The target is a Rap1a immunity protein domain-containing protein from an unclassified Synechococcus.

Target sequence: MRNQSIKTLALLGGLLLATTTAKAENPYDPNSYWFGFTAGAGATLCQSVKAGIISKANGVSVFDGIRESFETDPKITEFKDDFLVAFQILKKSPDCNGVIE

Starting minibinder: DEAIKILARLLKEGIKLFKEGKISPKEFVKDIIKLGKDMMNDPEARSIIAALKEANKDSVDKFIEALKKQ

Predicted starting complex, target first:
Amino acid sequence: MRNQSIKTLALLGGLLLATTTAKAENPYDPNSYWFGFTAGAGATLCQSVKAGIISKANGVSVFDGIRESFETDPKITEFKDDFLVAFQILKKSPDCNGVIE
Amino acid sequence: DEAIKILARLLKEGIKLFKEGKISPKEFVKDIIKLGKDMMNDPEARSIIAALKEANKDSVDKFIEALKKQ
């Protein structure tokens, strides 16, 4: 199931790649990736709390766990700074008020 | 725009399970991180997500708008 979701994402992503000429820097940049992923996932979580789908307490717990993962998981800890930059931007969003500590 | 919708869709399934009490906060965190790691191993998916850096403040607003359409 989850492998199908990844393959589906790759197929849908082909539309974006077909129309976008990546003339900026190298199109693959792991620092840009982890920043973008953190910002996107974090915004999704904050909106879910604001909409009442997830309680504020549960939202705080999930964000705390994500922070801990970037502190302890050897595969991603090198991207901790990218996480922190995204985190600070999210903290400024009104949708994340009281969810990100 | 399509990258934003894809990421929101993938996270929505995990959010649903978490809301229904079928997974704990720890399990949900693991699913989120695994998704991040799995997408990084897909060259097309990681390029889409990395492109969000150029519109980082616009990307956050677009994720919020995409969620509201649900």

Nothing here is measured: every structure and every effect on binding is a computed prediction.

## Variant 1

Q: In the starting design, the first incumbent, binder Leu11 rests against target Ala41 and Thr44, and binder Met39 against target Tyr33. What do L11Y and M39Q do?

A: The pair is computed to be highly unfavorable and is dropped. No reliable pose emerges. Tyrosine may be too bulky for this spot, though losing the methionine could also matter.

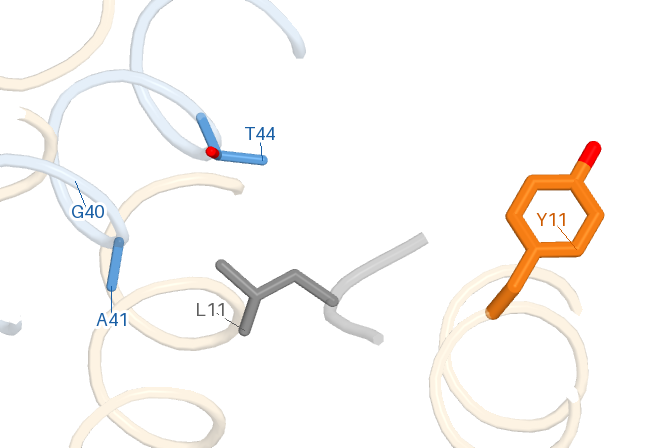
L11Y overlaid on the earlier pose, with the old side chain gray, the new one orange, and target Gly40, Ala41 and Thr44 blue. The close-ups each come from a single predicted structure, whose polar contacts are dashed; the text follows the consensus of the predictions, so the two can differ.

## Variant 2

Q: Binder Met40 contacts target Pro30, Tyr33 and Trp34, with a backbone hydrogen bond to Tyr33. What happens when M40E accompanies L11V, beside target Ala41 and Thr44?

A: The modelled interaction is about the same, so the incumbent stays. Valine keeps the leucine's partners. Glutamate gives up target Pro30 but hydrogen-bonds to Tyr28 and Trp34, new bonds that bring this variant no net gain.

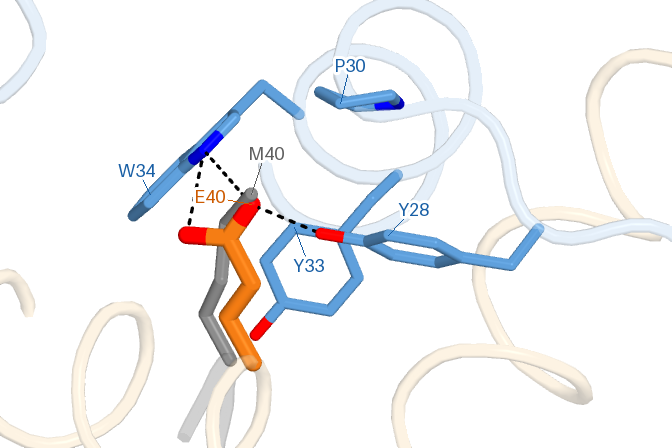
M40E among target Tyr28, Pro30, Tyr33 and Trp34.

## Variant 3

Q: Binder Leu67 lies against target Thr44 and Gln47, while binder Glu54 has no stable partner. How does L11V fare with E54D and L67I?

A: This set is predicted to weaken binding greatly and is discarded. The binder cannot be placed with confidence. Reshaping two leucines that share target Thr44 may be responsible, but no mutation is isolated.

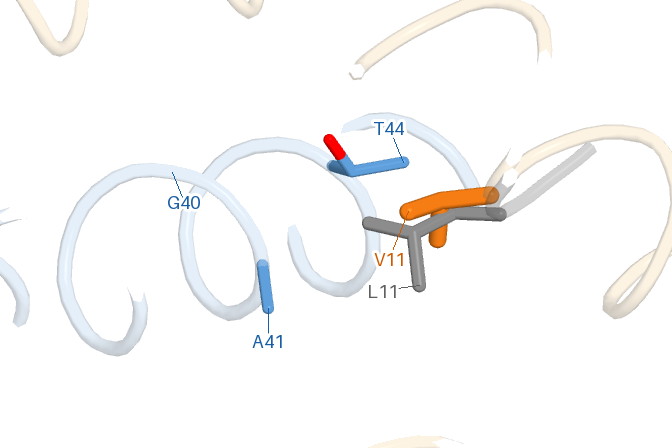
L11V overlaid on the earlier pose near target Gly40, Ala41 and Thr44.

## Variant 4

Q: Binder Phe28 touches target Leu45 and Val62. What follows from combining F28L with M40E, beside target Tyr33 and Trp34, and the noncontacting E54D?

A: The modelled interaction gets stronger, and all three mutations enter the incumbent. Binder Glu40 again hydrogen-bonds to target Tyr28 and Trp34, whose side-chain donors suit a carboxylate. The new leucine keeps only target Val62, but binder Ile15 picks up target Leu45, and binder Lys68 forms a salt bridge with target Asp95. Since M40E brings no gain alongside L11V, the benefit may depend on the combination.

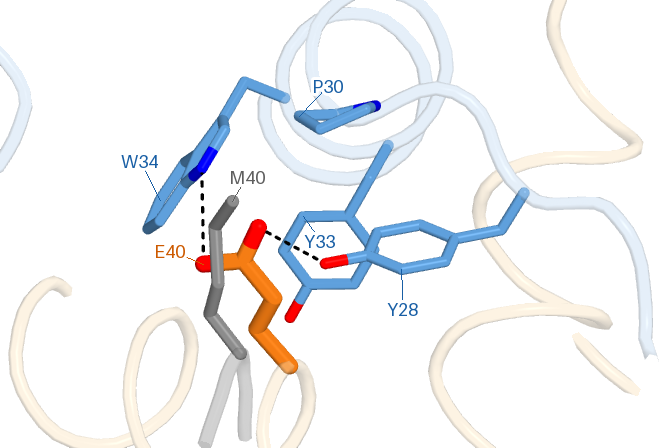
M40E beside target Tyr28, Pro30, Tyr33 and Trp34.

## Variant 5

Q: Binder Asp42, in a loop, has no regular target contact, and binder Glu44 only grazes target Asn26. What is the effect of D42E and E44S?

A: Predicted binding is essentially unchanged, and neither is kept. Neither new side chain engages the target, so there is probably little to gain or lose.

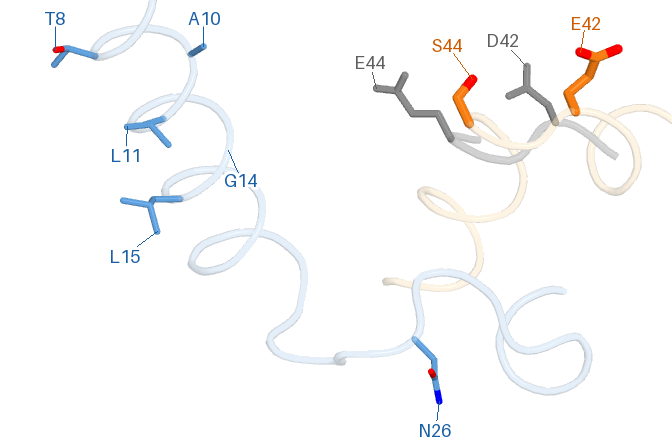
E44S and D42E, with target Leu11, Leu15 and Asn26.

## Variant 6

Q: Binder Leu10 has no lasting contact, binder Pro25 brushes target Asn58 and Val62, and binder Ser47 meets target Asn26. How do L10K, P25I and S47N fare?

A: They are predicted to strengthen binding and are carried forward. The pose shifts, with the isoleucine against target Asn58 and Ser61. The asparagine meets target Pro27 and hydrogen-bonds to the Tyr28 backbone, while the lysine stays unengaged. Longer reach at two separate sites plausibly helps, though their shares cannot be separated.

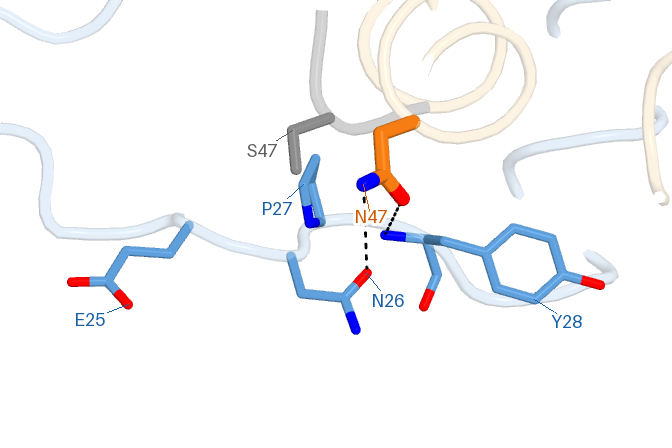
S47N near target Asn26, Pro27 and Tyr28.

## Variant 7

Q: In the binder's first helix, Leu7 contacts target Phe37 and Gly40, Ala8 grazes target Thr44, and Leu11 meets target Ala41 and Thr44. What do L7I, A8V and L11P do?

A: The modelled interaction gets weaker, so the incumbent stands. Isoleucine loses target Phe37, and valine and proline only skim Thr44. Thinner packing and proline's tendency to disrupt helices are both likely causes.

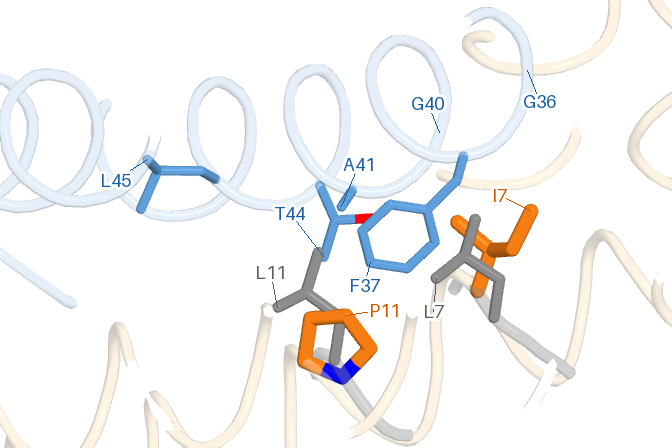
L7I and L11P opposite target Phe37, Gly40, Ala41 and Thr44.

## Variant 8

Q: Binder Ile33 contacts target Ser69 and Ile76, and binder Ile64 meets target Ala43 and Asp95. What comes of I33N and I64V, plus A8E at the edge of target Thr44?

A: The set is computed to be neutral and is not adopted. Asparagine hydrogen-bonds to target Ser69, perhaps offsetting lost nonpolar contact. Valine meets target Gln47, and glutamate remains marginal.

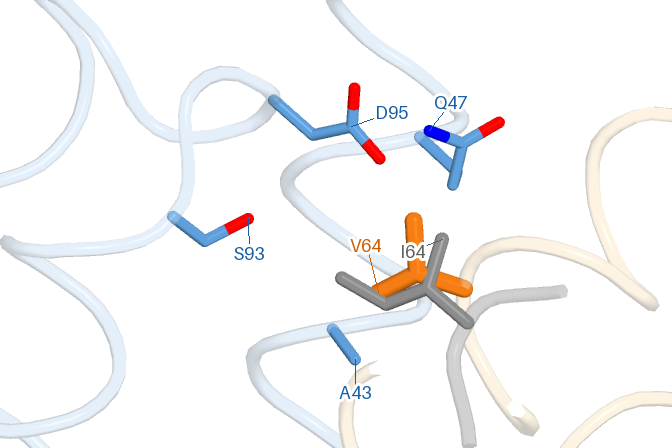
I64V near target Ala43, Gln47 and Asp95.

## Variant 9

Q: In the binder's third helix, Lys53 leans on target Ser32 and Ala55 has no steady partner. What about K53A with A55I?

A: Predicted binding hardly moves, and the incumbent remains. Alanine touches target Ser32 and Phe35, suggesting that the lysine's charge is dispensable. Isoleucine finds no partner.

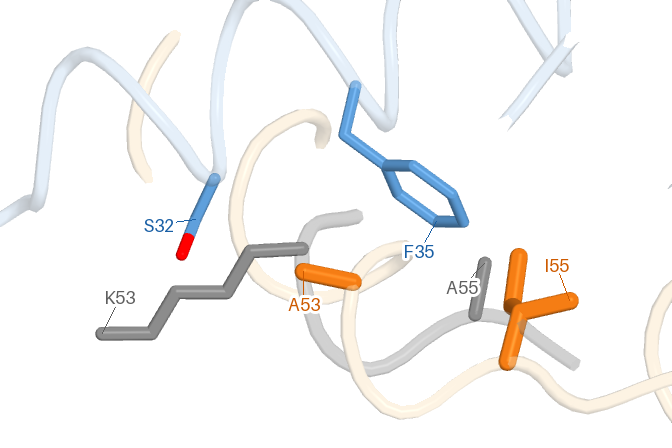
K53A and A55I, with target Ser32 and Phe35.

## Variant 10

Q: Binder Phe18 sits against target Ile54 and Asn58, and binder Ile33 against target Ser69 and Ile76. How do F18H and I33P fare?

A: They are computed to be strongly unfavorable and are dropped. No dependable pose is found. Proline probably distorts the binder's second helix, and histidine may be too polar for target Ile54.

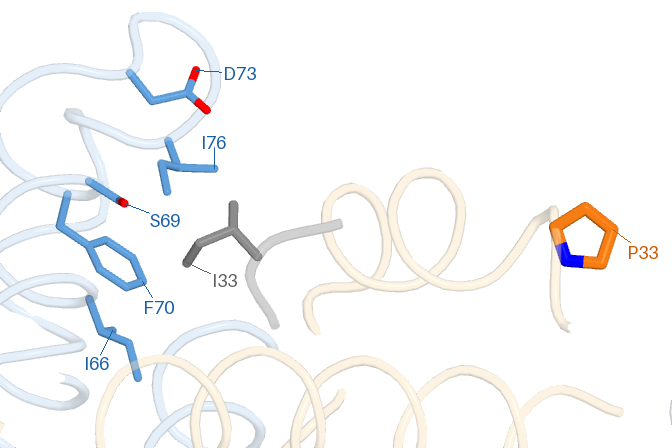
I33P overlaid on the earlier pose near target Ile66, Ser69 and Ile76.

## Variant 11

Q: Binder Leu11 contacts target Ala41 and Thr44, while binder Leu28 and Asp61 just reach target Val62 and Ser93, respectively. What follows from L11H, L28I and D61W?

A: The modelled interaction gets much weaker, and none is kept. All three find partners: histidine at target Phe37, Ala41 and Thr44, isoleucine at Val62, and tryptophan at Lys92 and Ser93. However, the pose moves, and binder Lys12 and Ile15 lose target Thr44 and Leu45. A polar ring at binder position 11 may displace the first helix.

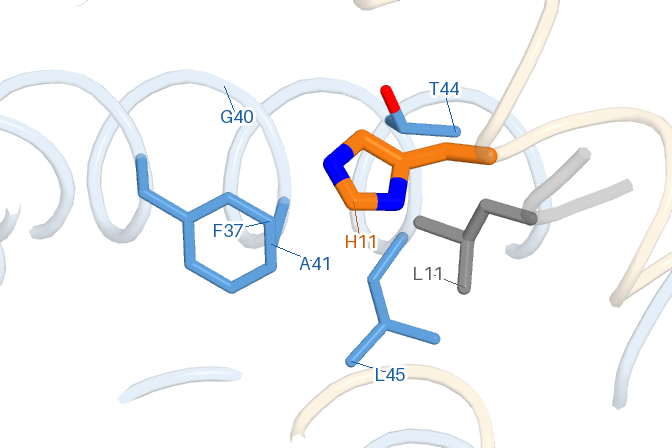
L11H facing target Phe37, Ala41 and Thr44.

## Variant 12

Q: Binder Asn56 has no consistent contact. What happens when N56L joins L11V, opposite target Ala41 and Thr44?

A: The pair is computed to be favorable, and both join the incumbent. Valine preserves the existing contacts, while the new leucine reaches target Leu12 and Phe35. Binder Lys53 also gains target Phe35. Because earlier variants with L11V show no improvement, covering this hydrophobic patch is the likelier explanation.

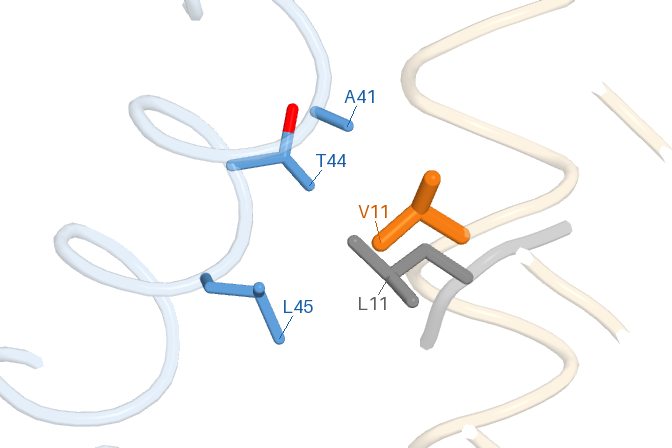
L11V beside target Ala41, Thr44 and Leu45.

## Variant 13

Q: Binder Lys12 rests on target Thr44, and binder Lys53 on target Ser32 and Phe35. What do K12R and K53D do?

A: The modelled interaction holds level, leaving the incumbent in place. Arginine only brushes target Thr44 and Ser48. Aspartate keeps both partners and adds a hydrogen bond to target Ser32, while binder Asn47 loses target Pro27. Small gains and losses may cancel.

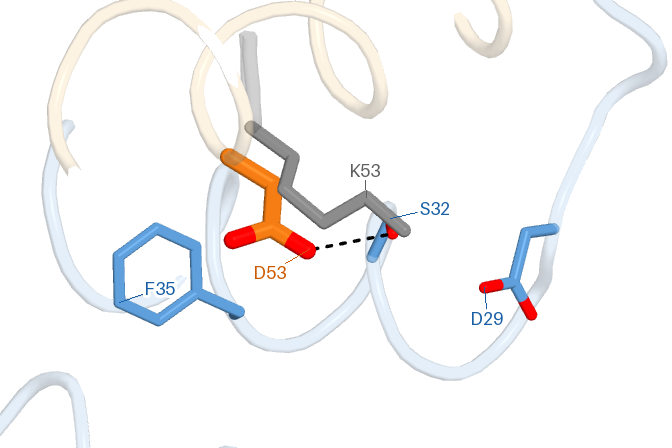
K53D near target Asp29, Ser32 and Phe35.

## Variant 14

Q: In the present incumbent, Ala51, Ile64 and Leu67 all lack stable target contacts. What is the effect of A51G, I64K and L67I?

A: No real change in binding is predicted, and none is retained. The replacements also stay unengaged, which probably explains the tolerance.

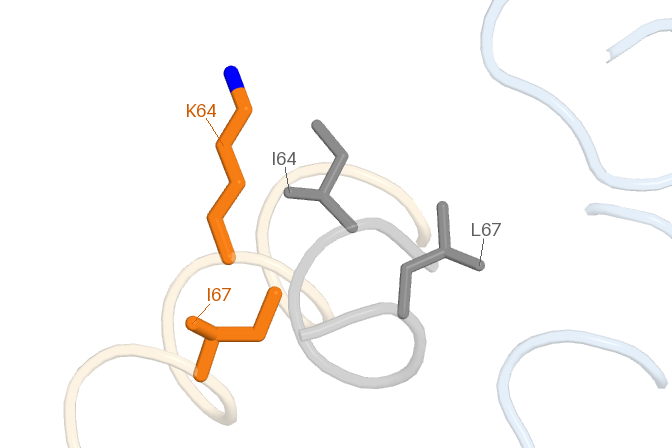
I64K and L67I, with the old binder overlaid on the new pose and no target residue close enough to draw.

## Variant 15

Q: Binder Ile33 still lies against target Ser69 and Ile76. How does I33K fare with the noncontacting L67I?

A: The pair is predicted to weaken binding sharply and is rejected. The binder has no reliable placement. As L67I is tolerated in variant 14, suspicion falls on the lysine, which would bring a charge next to nonpolar target Ile76.

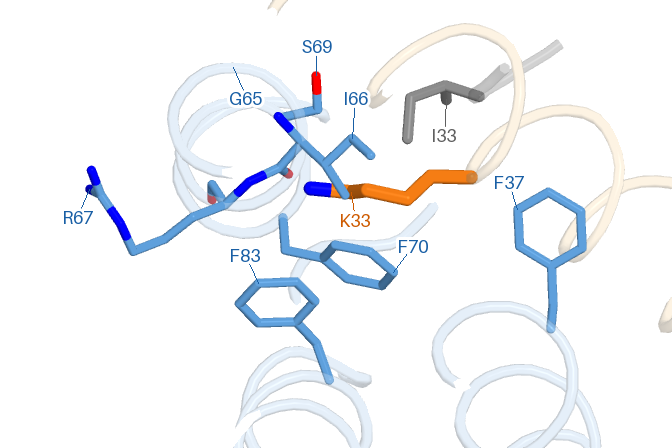
I33K overlaid on the earlier pose near target Ile66, Ser69 and Phe70.

## Variant 16

Q: What if I33K, at that same site, is paired instead with the noncontacting I64K?

A: Again the modelled interaction gets far weaker, no convincing pose forms, and the incumbent stays. Both companions of I33K are tolerated in variant 14, so it is very likely the cause. Asparagine is accepted here, which points to lysine's charge or length more than simple polarity.

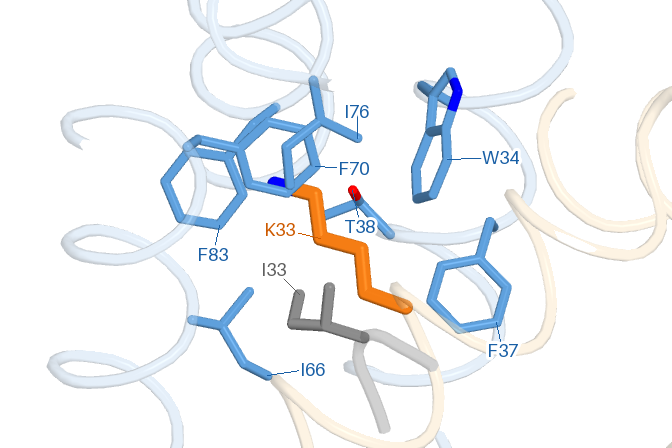
I33K overlaid on the earlier pose near target Trp34, Phe37, Phe70 and Ile76.

## Variant 17

Q: Binder Leu7 contacts target Phe37, Gly40 and Ala41, and binder Lys12 meets target Thr44. What comes of L7F and K12L with the noncontacting A51G?

A: The set is computed to be unfavorable and is left behind. Phenylalanine and leucine keep the old partners, and glycine grazes target Asn26. Yet the pose shifts, separating binder Leu35 from target Phe37 and binder Asn47 from target Pro27. The bulkier ring may crowd the packing around target Phe37.

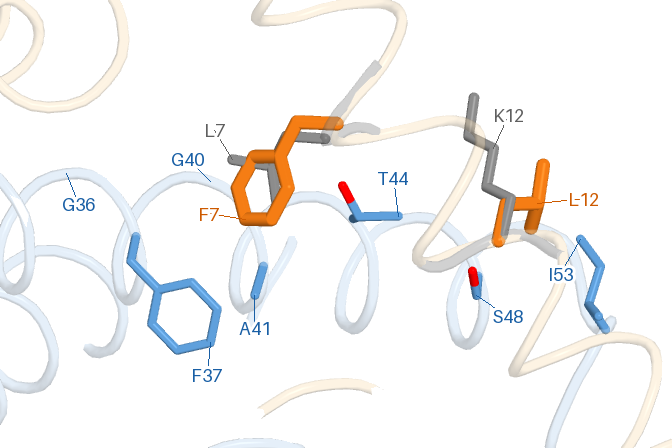
L7F and K12L along target Phe37, Gly40, Ala41 and Thr44.

## Variant 18

Q: Binder Leu35 touches target Phe37, while binder Lys37 lies on target Trp34 and forms a salt bridge with target Asp73. What do L35E and K37F do, together with A8T near target Thr44?

A: They are predicted to weaken binding severely and are discarded. There is no trustworthy pose to inspect. Putting a charge beside an aromatic ring and removing the salt bridge could each be costly.

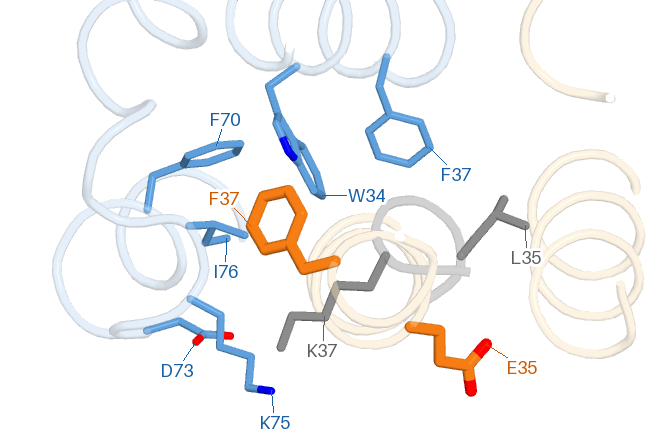
K37F and L35E overlaid on the earlier pose, with target Trp34, Phe37 and Asp73.

## Variant 19

Q: Binder Leu7 and Leu35 both contact target Phe37, and binder Lys53 meets target Ser32 and Phe35. How do L7F, L35F and K53N fare?

A: The combination is computed to be very unfavorable, so the incumbent is retained. Binder Phe7 keeps the leucine's contacts, but binder Phe35 leaves target Phe37 and merely skims Tyr33, and binder Val11 loses target Ala41. Asparagine hydrogen-bonds to the backbone of target Ser32. Since binder position 53 tolerates other mutations, crowding by the two new rings is the more plausible cause.

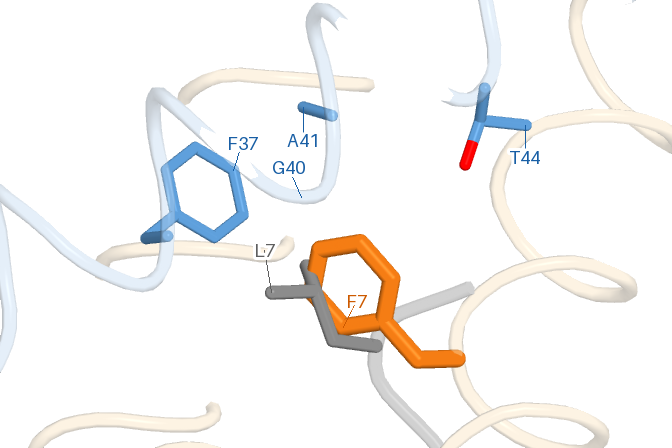
L7F beside target Phe37, Gly40, Ala41 and Thr44.

## What the predictions favor

Variant 12 is the best design overall, predicted to bind far more strongly than the start. It carries L10K, L11V, P25I, F28L, M40E, S47N, E54D and N56L.

Final sequence: DEAIKILARKVKEGIKLFKEGKISIKELVKDIIKLGKDMENDPEARNIIAALKDALKDSVDKFIEALKKQ

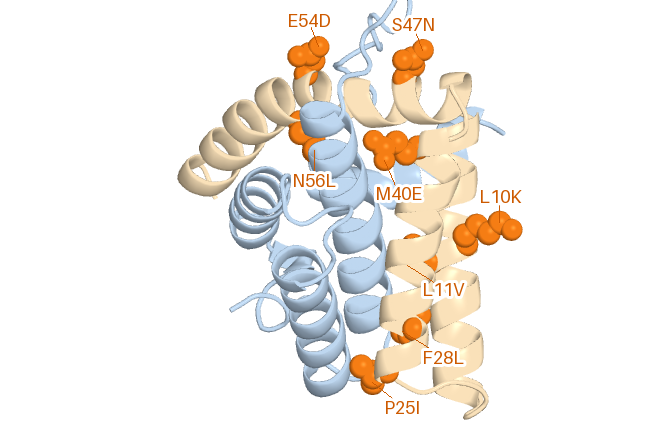
The final complex, with the target pale blue, the binder pale orange and the mutated side chains as orange spheres.

The predictions favor moderately sized aliphatic side chains around target Phe37, Gly40, Ala41 and Thr44: leucine at binder positions 7 and 35, and valine or leucine at 11. Binder Ile32 and Ile49 also contact this core, though neither is varied. Binder position 33 suits isoleucine and tolerates asparagine.

Around the core, the favored designs place binder Leu56 on target Leu12 and Phe35, and binder Ile25 against target Asn58, Ser61 and Val62. Their polar groups have specific partners: binder Glu40 with target Tyr28 and Trp34, binder Asn47 with the target Tyr28 backbone, and binder Lys37 with target Asp73. Binder positions 42, 44, 53 and 64 appear permissive.

Because the mutations come in groups, individual blame remains an inference. Still, the predictions argue against rings at binder positions 7, 11 and 35, proline within the contacting helices at 11 or 33, lysine at 33, and a charge at 35 combined with loss of the salt bridge at 37.